Designing a minibinder against a DUF695 domain-containing protein

The target is a DUF695 domain-containing protein from Bacteroidota, possibly a single domain of a longer chain. Its site combines strands bearing aromatic and aliphatic side chains, several loops, some of them acidic, and a short stretch of helix. All structures and binding outcomes here come from computation, not from experiment.

Target sequence: MNQEKYAVDIDNTTQVYEFVSVGSKGAIQKLVQYTPLDENREFFNLGFGDKDPVSGKLNDLTVTNNGDTQKILATVADTVLHFTARYPDVWVFATGSTPARTRLYRMGITNHLNEIENKFEVLGLTNDGWQSFETGINYEAFLVKRKS

Starting minibinder, 69 residues: MKEEIEKIIDSLSLYQKRALFASFYAAAKGGKEALKEIVERSPFLKELYKRLREVLIENGIKVPENPIQ

Here is the predicted structure of the unmutated complex.
């Protein structure tokens, strides 16, 4: 990932990443949050969105567009690298809060696929199930895991 | 367990709930073997799957008739 990215603040569990998007809508606080989906912590959900200014919690239903989509995608990808370096044996499940947001993830993966596939097994979900990621296919969700 | 599952459910949009449900369904039906094994050995994931299914039905979304066993 050689794209410009935002600096992130990281919590003490290496599961919550905060940064500030600066653009056409001003300064917007963003969160990337890794939540275990199983008791053995083998499967995590990647959540991304705006930080609610009142509750401080992730709001992925109203993700404010600041005109910085590529910088955002690079930042989120960097958190995946950081998270999976700390927890190398886990699957990370990712989908956007909408089909449009999920298509942005597909674009980010496609643009950097050679670099990503050197380090990660990348799967995409279709109506027929999970398959290895291929460019030009619309997926409903993604799973990534560091290659051993 | 149930309180943690509801926190996960509440944190997801309806679209994300559908995608997560489909991901477990695909894994359980014999997709990637490693994913199937994770689902099969996790009572938490089985309960999460059941709750996702219930919520999708409550919201008028069609789900497969063959649930995870």
């Amino acid at each position: 990932m050689n794209q410009e990215k935002y600096a992130v603040d990281i919590d003490n569990t290496t599961q919550v990443y905060e940064f500030v998007s600066v653009g056409s809508k001003g300064a917007i606080q963003k969160l990337v949050q890794y939540t275990p989906l199983d008791e053995n912590r083998e499967f995590f959900n990647l959540g991304f969105g705006d930080k609610d200014p009142v509750s401080g919690k992730l709001n992925d239903l109203t993700v404010t567009n600041n005109g910085d989509t590529q910088k955002i995608l690079a930042t989120v990808a960097d958190t995946v690298l950081h998270f999976t370096a700390r927890y190398p044996d886990v699957w990370v499940f990712a989908t956007g809060s909408t089909p449009a947001r999920t298509r942005l993830y597909r674009m980010g993966i496609t643009n950097h696929l050679n670099e990503i596939e050197n380090k990660f097994e990348v799967l995409g979900l279709t109506n027929d199930g999970w398959q290895s990621f291929e460019t030009g296919i619309n997926y409903e969700a993604f799973l990534v895991k560091r290659k051993s | 367990m149930k309180e943690e599952i509801e926190k996960i459910i509440d944190s997801l949009s309806l679209y994300q709930k559908r995608a997560l449900f489909a991901s477990f369904y695909a894994a359980a039906k014999g997709g990637k073997e490693a994913l199937k094994e994770i689902v099969e050995r996790s009572p938490f994931l089985k309960e999460l799957y059941k709750r996702l299914r219930e919520v999708l039905i409550e919201n008028g979304i069609k789900v497969p008739e063959n649930p995870i066993q």

The binder's second helix lies across the site, reaching the target's Thr95 to Pro99 stretch and its Phe43, Phe93 and Trp130. The third helix meets target Trp91 and Leu143, and the fourth sits by target Leu37 and Asp38. Each design edits the best binder so far, called the template, which at first is the starting sequence.

The first design has valine in place of Ile8 and leucine in place of Ala26, and the modelled interaction gets weaker. In the template, Ile8 in the first helix rests against target Leu37, and Ala26 in the second against target Gly129. The variant has no reliable pose, so its contacts are unknown, and neither edit can be singled out.

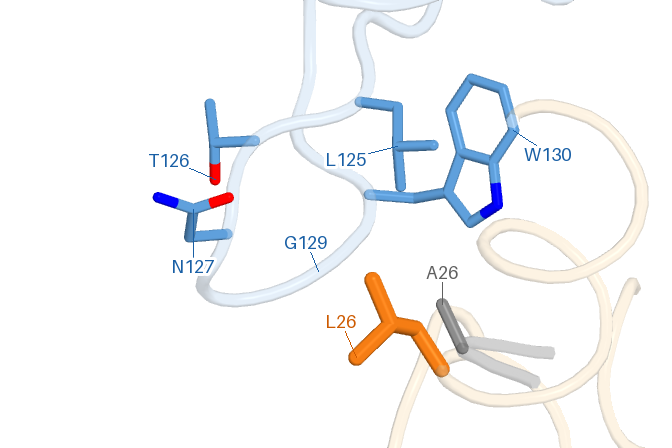
Leucine in place of Ala26 near target Leu125, Gly129 and Trp130, with the old side chain gray, the new one orange and target residues blue. Only one of the repeated predictions is pictured each time, with dashes for its possible hydrogen bonds; only those that persist from model to model count as bonds in the text.

With valine in place of both Gln16 and Ile38, the predicted effect is strongly negative. Gln16, in the second helix, hydrogen-bonds to target Asp60 and lies along target Thr95 to Ser97, whereas Ile38 in the third only grazes the site. Valine's side chain cannot form that bond, but the variant cannot be placed with confidence, so the cause stays open.

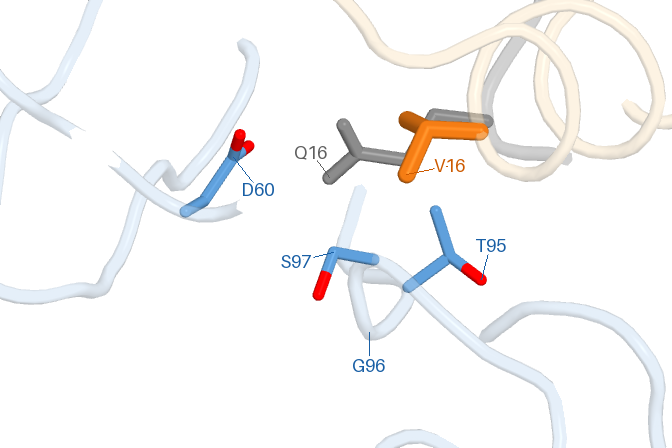
Valine in place of Gln16, laid onto the template's pose, with target Asp60 and Thr95 to Ser97.

Phenylalanine in place of Leu20 makes the modelled interaction much weaker. This second-helix leucine fits against target Leu37 and Phe93. No dependable pose emerges for the variant, but since both side chains are hydrophobic, shape is the likely problem: a broad, rigid ring may not fit where leucine does.

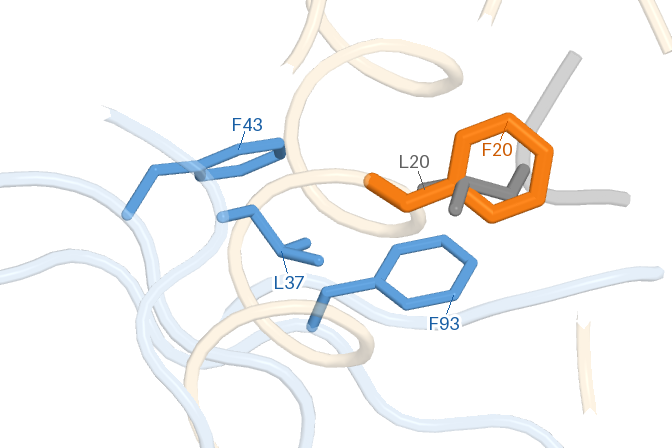
Phenylalanine in place of Leu20, laid onto the template's pose, with target Leu37, Phe43 and Phe93.

Histidine in place of Lys32 makes the modelled interaction much stronger. From the loop before the third helix, lysine forms a salt bridge with target Glu121 and touches target Leu123. Histidine keeps the Leu123 contact, hydrogen-bonds to Glu121 and adds packing against target Trp91. A polar ring plausibly suits this mixed aromatic and acidic patch. Elsewhere, binder Phe24 reaches target Leu37, and binder Gln16 loses its bond to target Asp60. This design becomes the template.

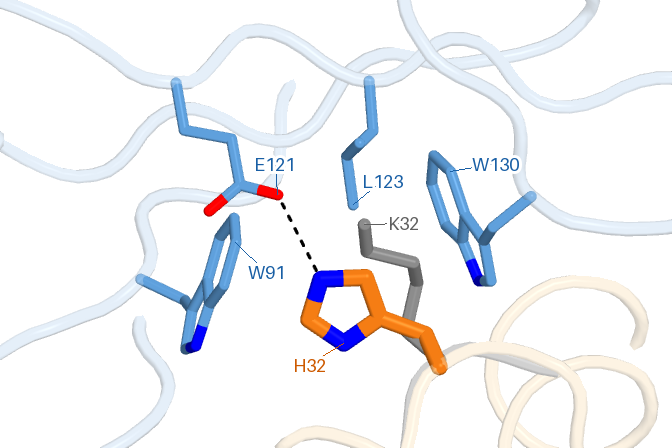
Histidine in place of Lys32, with target Trp91, Glu121, Leu123 and Trp130.

The next design has tyrosine in place of Arg41 and leucine in place of both Pro43 and Phe44, with a large negative predicted effect. Tyr41 gives up the third helix's salt bridge to target Glu42. In the fourth helix, Leu43 gains a backbone hydrogen bond to target Glu39, but Leu44 packs only against target Asp38, where phenylalanine also covers Leu37 and Glu39. Lost charge pairing and lost coverage may both contribute.

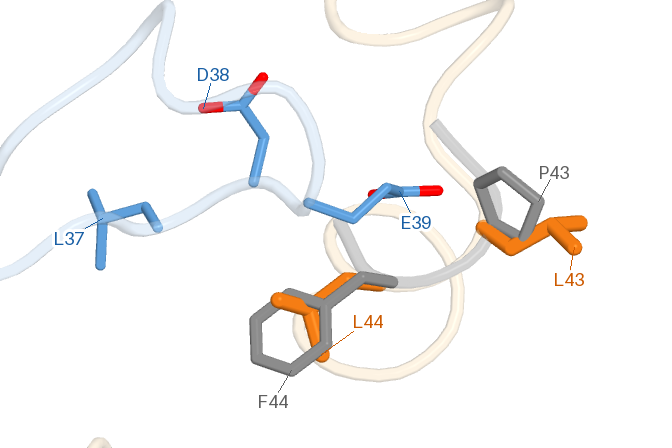
Leucine in place of Pro43 and Phe44, with target Leu37, Asp38 and Glu39.

With valine in place of Ala22, the modelled interaction gets much weaker. The second-helix alanine only brushes target Leu125 and Glu140, while valine packs against Leu125. However, binder Ala19 loses target Thr95 and binder Phe24 loses target Leu37, even as binder Arg18 gains a salt bridge to Glu140. The added bulk may shift how the helix sits.

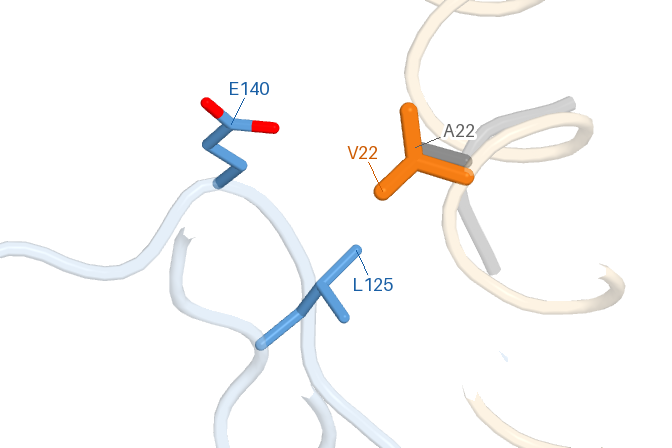
Valine in place of Ala22, with target Leu125 and Glu140.

Methionine in place of Leu12 leaves the modelled interaction about the same. In the loop before the second helix, either side chain merely skims the target near Asn45, which may explain the tolerance. Binder Gln16 regains its bond to target Asp60 without evident benefit, and the template keeps leucine.

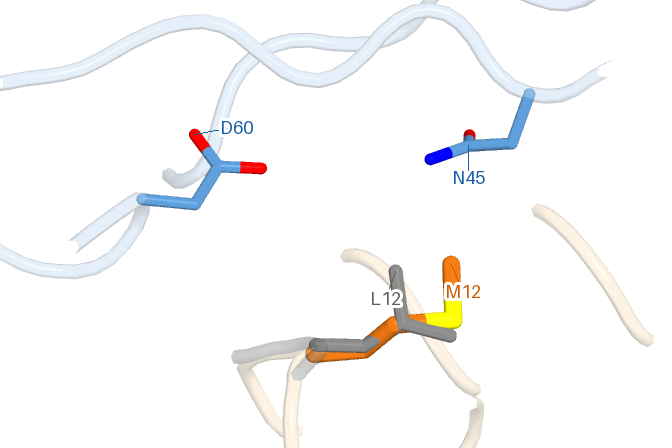
Methionine in place of Leu12, with target Asn45 and Asp60.

For arginine in place of Tyr15 with aspartate in place of Ser23, the predicted effect is strongly negative. Both positions are in the second helix. Tyr15 lies against target Gly96, Thr98 and Pro99 and hydrogen-bonds to target Thr102 and the Glu140 backbone. Ser23 nestles against target Phe93 and Trp130. Burying a charge among those rings could be costly, but the variant's pose is uncertain and the edits are not separated.

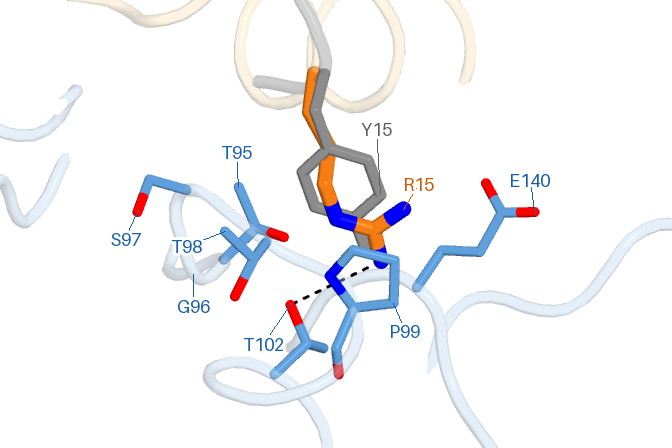
Arginine in place of Tyr15, with target Thr95 to Pro99, Thr102 and Glu140.

Phenylalanine in place of His32 has a negative predicted effect. The new ring keeps target Trp91 and Leu123 and also reaches Trp130 and Leu143, but cannot hydrogen-bond to target Glu121. Binder Leu35 meanwhile loses Trp91 and Trp130. The phenylalanine seems to compete with its neighbour for surface while offering the nearby acid no polar partner.

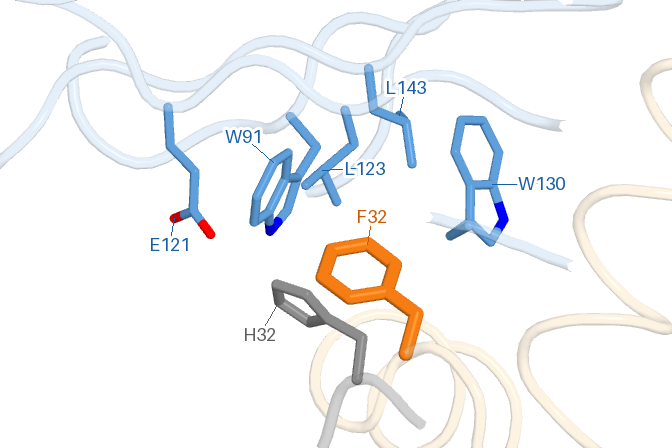
Phenylalanine in place of His32, with target Trp91, Glu121, Leu123, Trp130 and Leu143.

With phenylalanine in place of Asp10 and isoleucine in place of Leu12, the modelled interaction becomes far weaker. Position 10, in the first helix, has no lasting target contact before or after, and position 12 stays marginal. Binder Phe24 and Leu48 lose target Leu37 while binder Leu45 gains it. Contacts at the edited positions do not explain the drop.

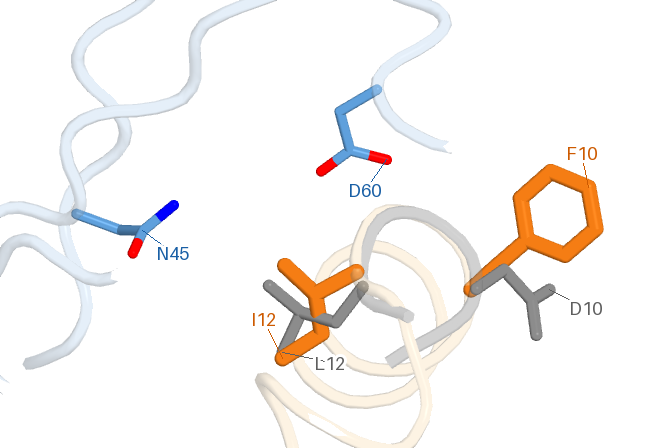
Phenylalanine in place of Asp10 and isoleucine in place of Leu12, with target Asn45 and Asp60.

Another design combines arginine in place of Tyr15, phenylalanine in place of Ser23 and leucine in place of Phe24, and the predicted effect is negative. Arg15 keeps the bond to target Thr102 but loses target Gly96 and the Glu140 backbone. Phe23 spreads over target Phe43, Phe93, Trp130 and Leu143, while Leu24 leaves target Leu37 and scarcely reaches Phe43. Wider contact at one position apparently does not make up for the losses around it.

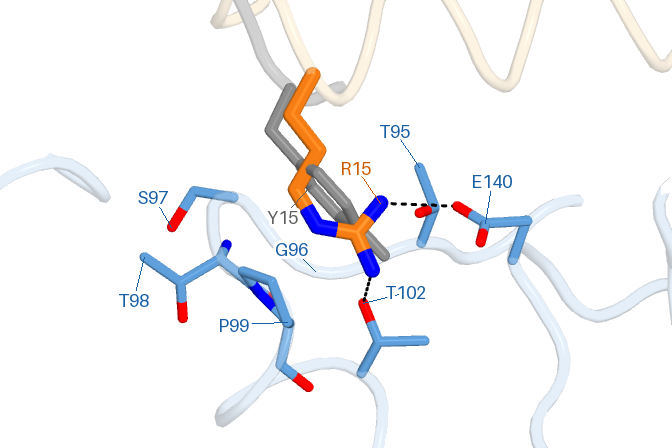
Arginine in place of Tyr15, with target Gly96, Thr98, Pro99, Thr102 and Glu140.

With glutamate in place of Ala34 and methionine in place of Phe44, the modelled interaction gets stronger. Ala34, in the third helix, makes no consistent contact, whereas glutamate packs against and hydrogen-bonds to target Trp91 and forms a salt bridge with target Lys145. Met44 still covers target Leu37 to Glu39, though without the backbone bond, and binder His32 trades its bond to target Glu121 for contact with target Trp130. Glutamate's new partners offer a plausible explanation, but neither edit is tested alone. Both enter the template.

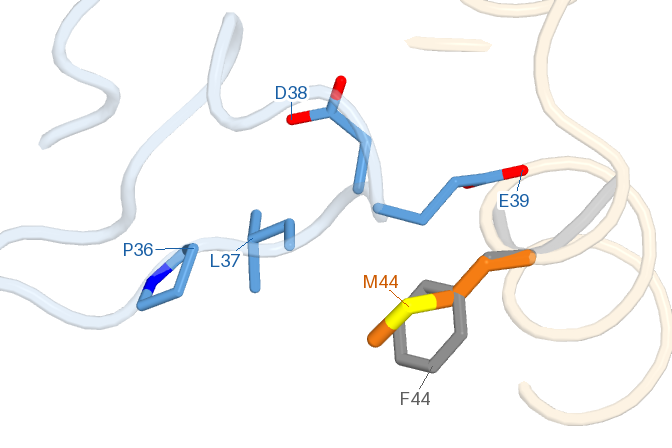
Methionine in place of Phe44, with target Pro36 to Glu39.

Lysine in place of His32 restores the starting residue, and the predicted effect is strongly negative. The template's histidine lies against target Trp91, Leu123 and Trp130, while the variant has no trustworthy pose. Histidine is preferred here even without its bond to target Glu121, suggesting that the ring's packing matters in itself.

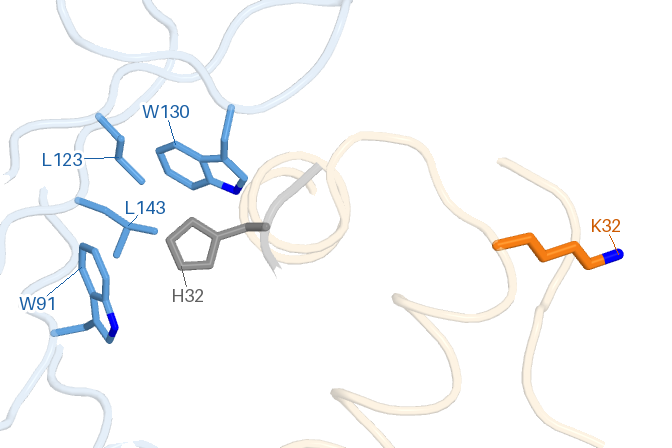
Lysine in place of His32, laid onto the template's pose, with target Trp91, Leu123, Trp130 and Leu143.

Histidine in place of Glu34, valine in place of Ile38 and glutamate in place of Leu45 together make the modelled interaction much weaker. In the template, Glu34 pairs with target Lys145, Ile38 touches target Glu42, and Leu45 covers target Leu37 and Asp38. The new contacts cannot be read reliably, but removing a salt bridge and bringing an acid to an acidic loop could both hurt.

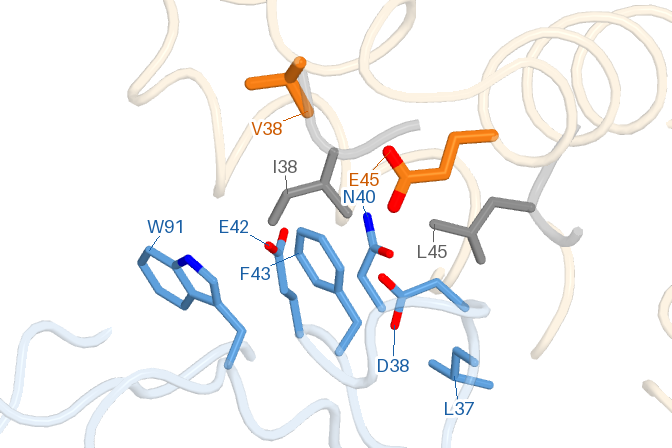
Glutamate in place of Leu45 and valine in place of Ile38, laid onto the template's pose, with target Leu37, Asp38, Glu42 and Phe43.

For arginine in place of Tyr15, leucine in place of Ile38 and glutamate in place of Pro43, the predicted effect is positive. Arg15 keeps tyrosine's bond to target Thr102, adds bonds to target Thr95 and the Gly96 backbone, and meets target Glu140 through a salt bridge instead of a backbone bond. Leu38 packs against target Phe43 rather than Glu42, and the backbone of binder Glu43 bonds to target Glu39. Binder His32 again bonds to target Glu121, though binder Glu34 now lies near that like charge.

All three edits enter the template, and the credit cannot be divided. The earlier Arg15 designs also alter Ser23, so an edit's value may depend on its companions.

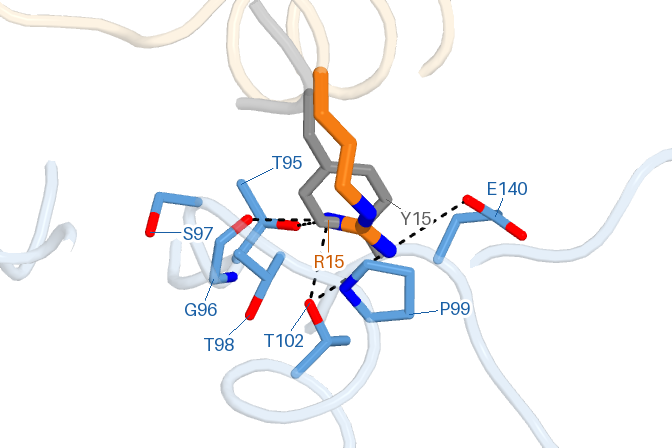
Arginine in place of Tyr15, with target Thr95 to Pro99, Thr102 and Glu140.

With glutamate in place of Ser23 and tyrosine in place of Ala27, the modelled interaction gets far weaker. Glu23 touches target Phe43, Trp130 and Leu143, but loses serine's contact with target Phe93 and the backbone bond to Trp130. Tyr27, further along the helix, loses even alanine's faint touch on Trp130, and binder Phe24, Ala26 and Leu35 each lose packing. A charge in this hydrophobic patch is again a suspect, though not an isolated one.

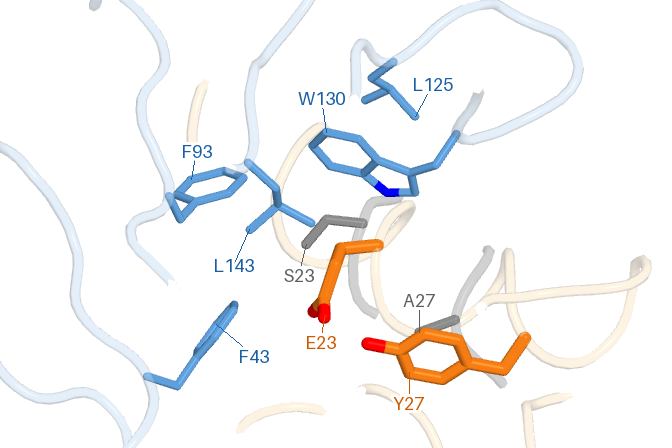
Glutamate in place of Ser23 and tyrosine in place of Ala27, with target Phe43, Phe93, Trp130 and Leu143.

Glycine in place of Ser23 has a roughly neutral predicted effect. Packing against target Phe93 and Trp130 disappears, as does binder Ser13's bond to the target Ser97 backbone, but position 23 keeps its backbone bond to Trp130. Small size and that close approach seem to matter more than the hydroxyl. The template keeps serine.

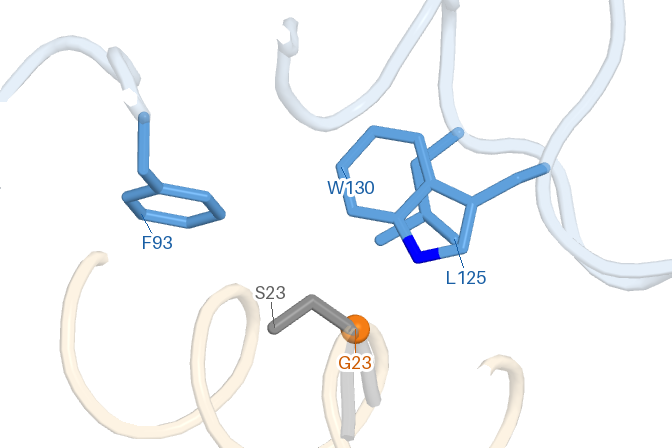
Glycine in place of Ser23, with target Phe93, Leu125 and Trp130.

With glycine in place of both Arg18 and Ser23, the modelled interaction is essentially unchanged. Position 18, in the second helix, has no persistent target contact with either residue, and Gly23 again keeps the backbone bond to target Trp130. Neither side chain appears essential, and the template stays as it is.

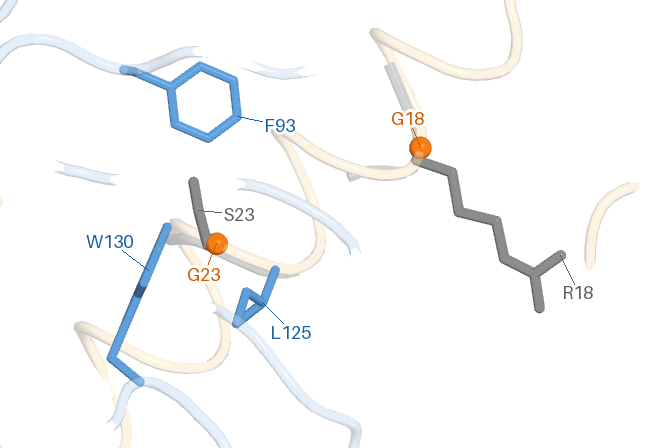
Glycine in place of Arg18 and Ser23, with target Phe93, Leu125 and Trp130.

The best design overall carries Arg15, His32, Glu34, Leu38, Glu43 and Met44. Its modelled interaction is much stronger than that of the starting binder, and its interface is confidently predicted.

Final sequence: MKEEIEKIIDSLSLRQKRALFASFYAAAKGGHEELKELVERSEMLKELYKRLREVLIENGIKVPENPIQ

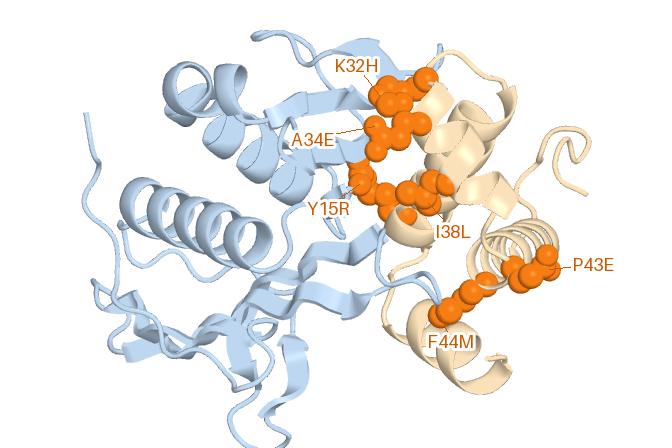
The final complex, with the target pale blue, the binder pale orange and side chains that differ from the start as orange spheres.

Against this target, the predictions favor a closely seated second helix, with leucine at binder position 20 against target Leu37 and Phe93, and small residues at 22 and 23. Along the target's Thr95 loop they favor hydrogen-bonding side chains: Gln16 and, in the company of Leu38 and Glu43, Arg15. The clearest single preference is for histidine at binder position 32, a polar ring beside target Trp91 and Glu121. The favored combination also offers an acid at 34 to target Lys145, hydrophobic residues at 24 and 38 to target Phe43, Arg41 to target Glu42, and hydrophobic residues at 8, 44 and 45 to target Leu37.

The predictions disfavor extra bulk at binder positions 20 and 22, and lysine or phenylalanine at 32. On the less direct evidence of combined edits, they also argue against acids at 23 or 45, a large ring at 23, and shorter side chains at 8, 16 or 24.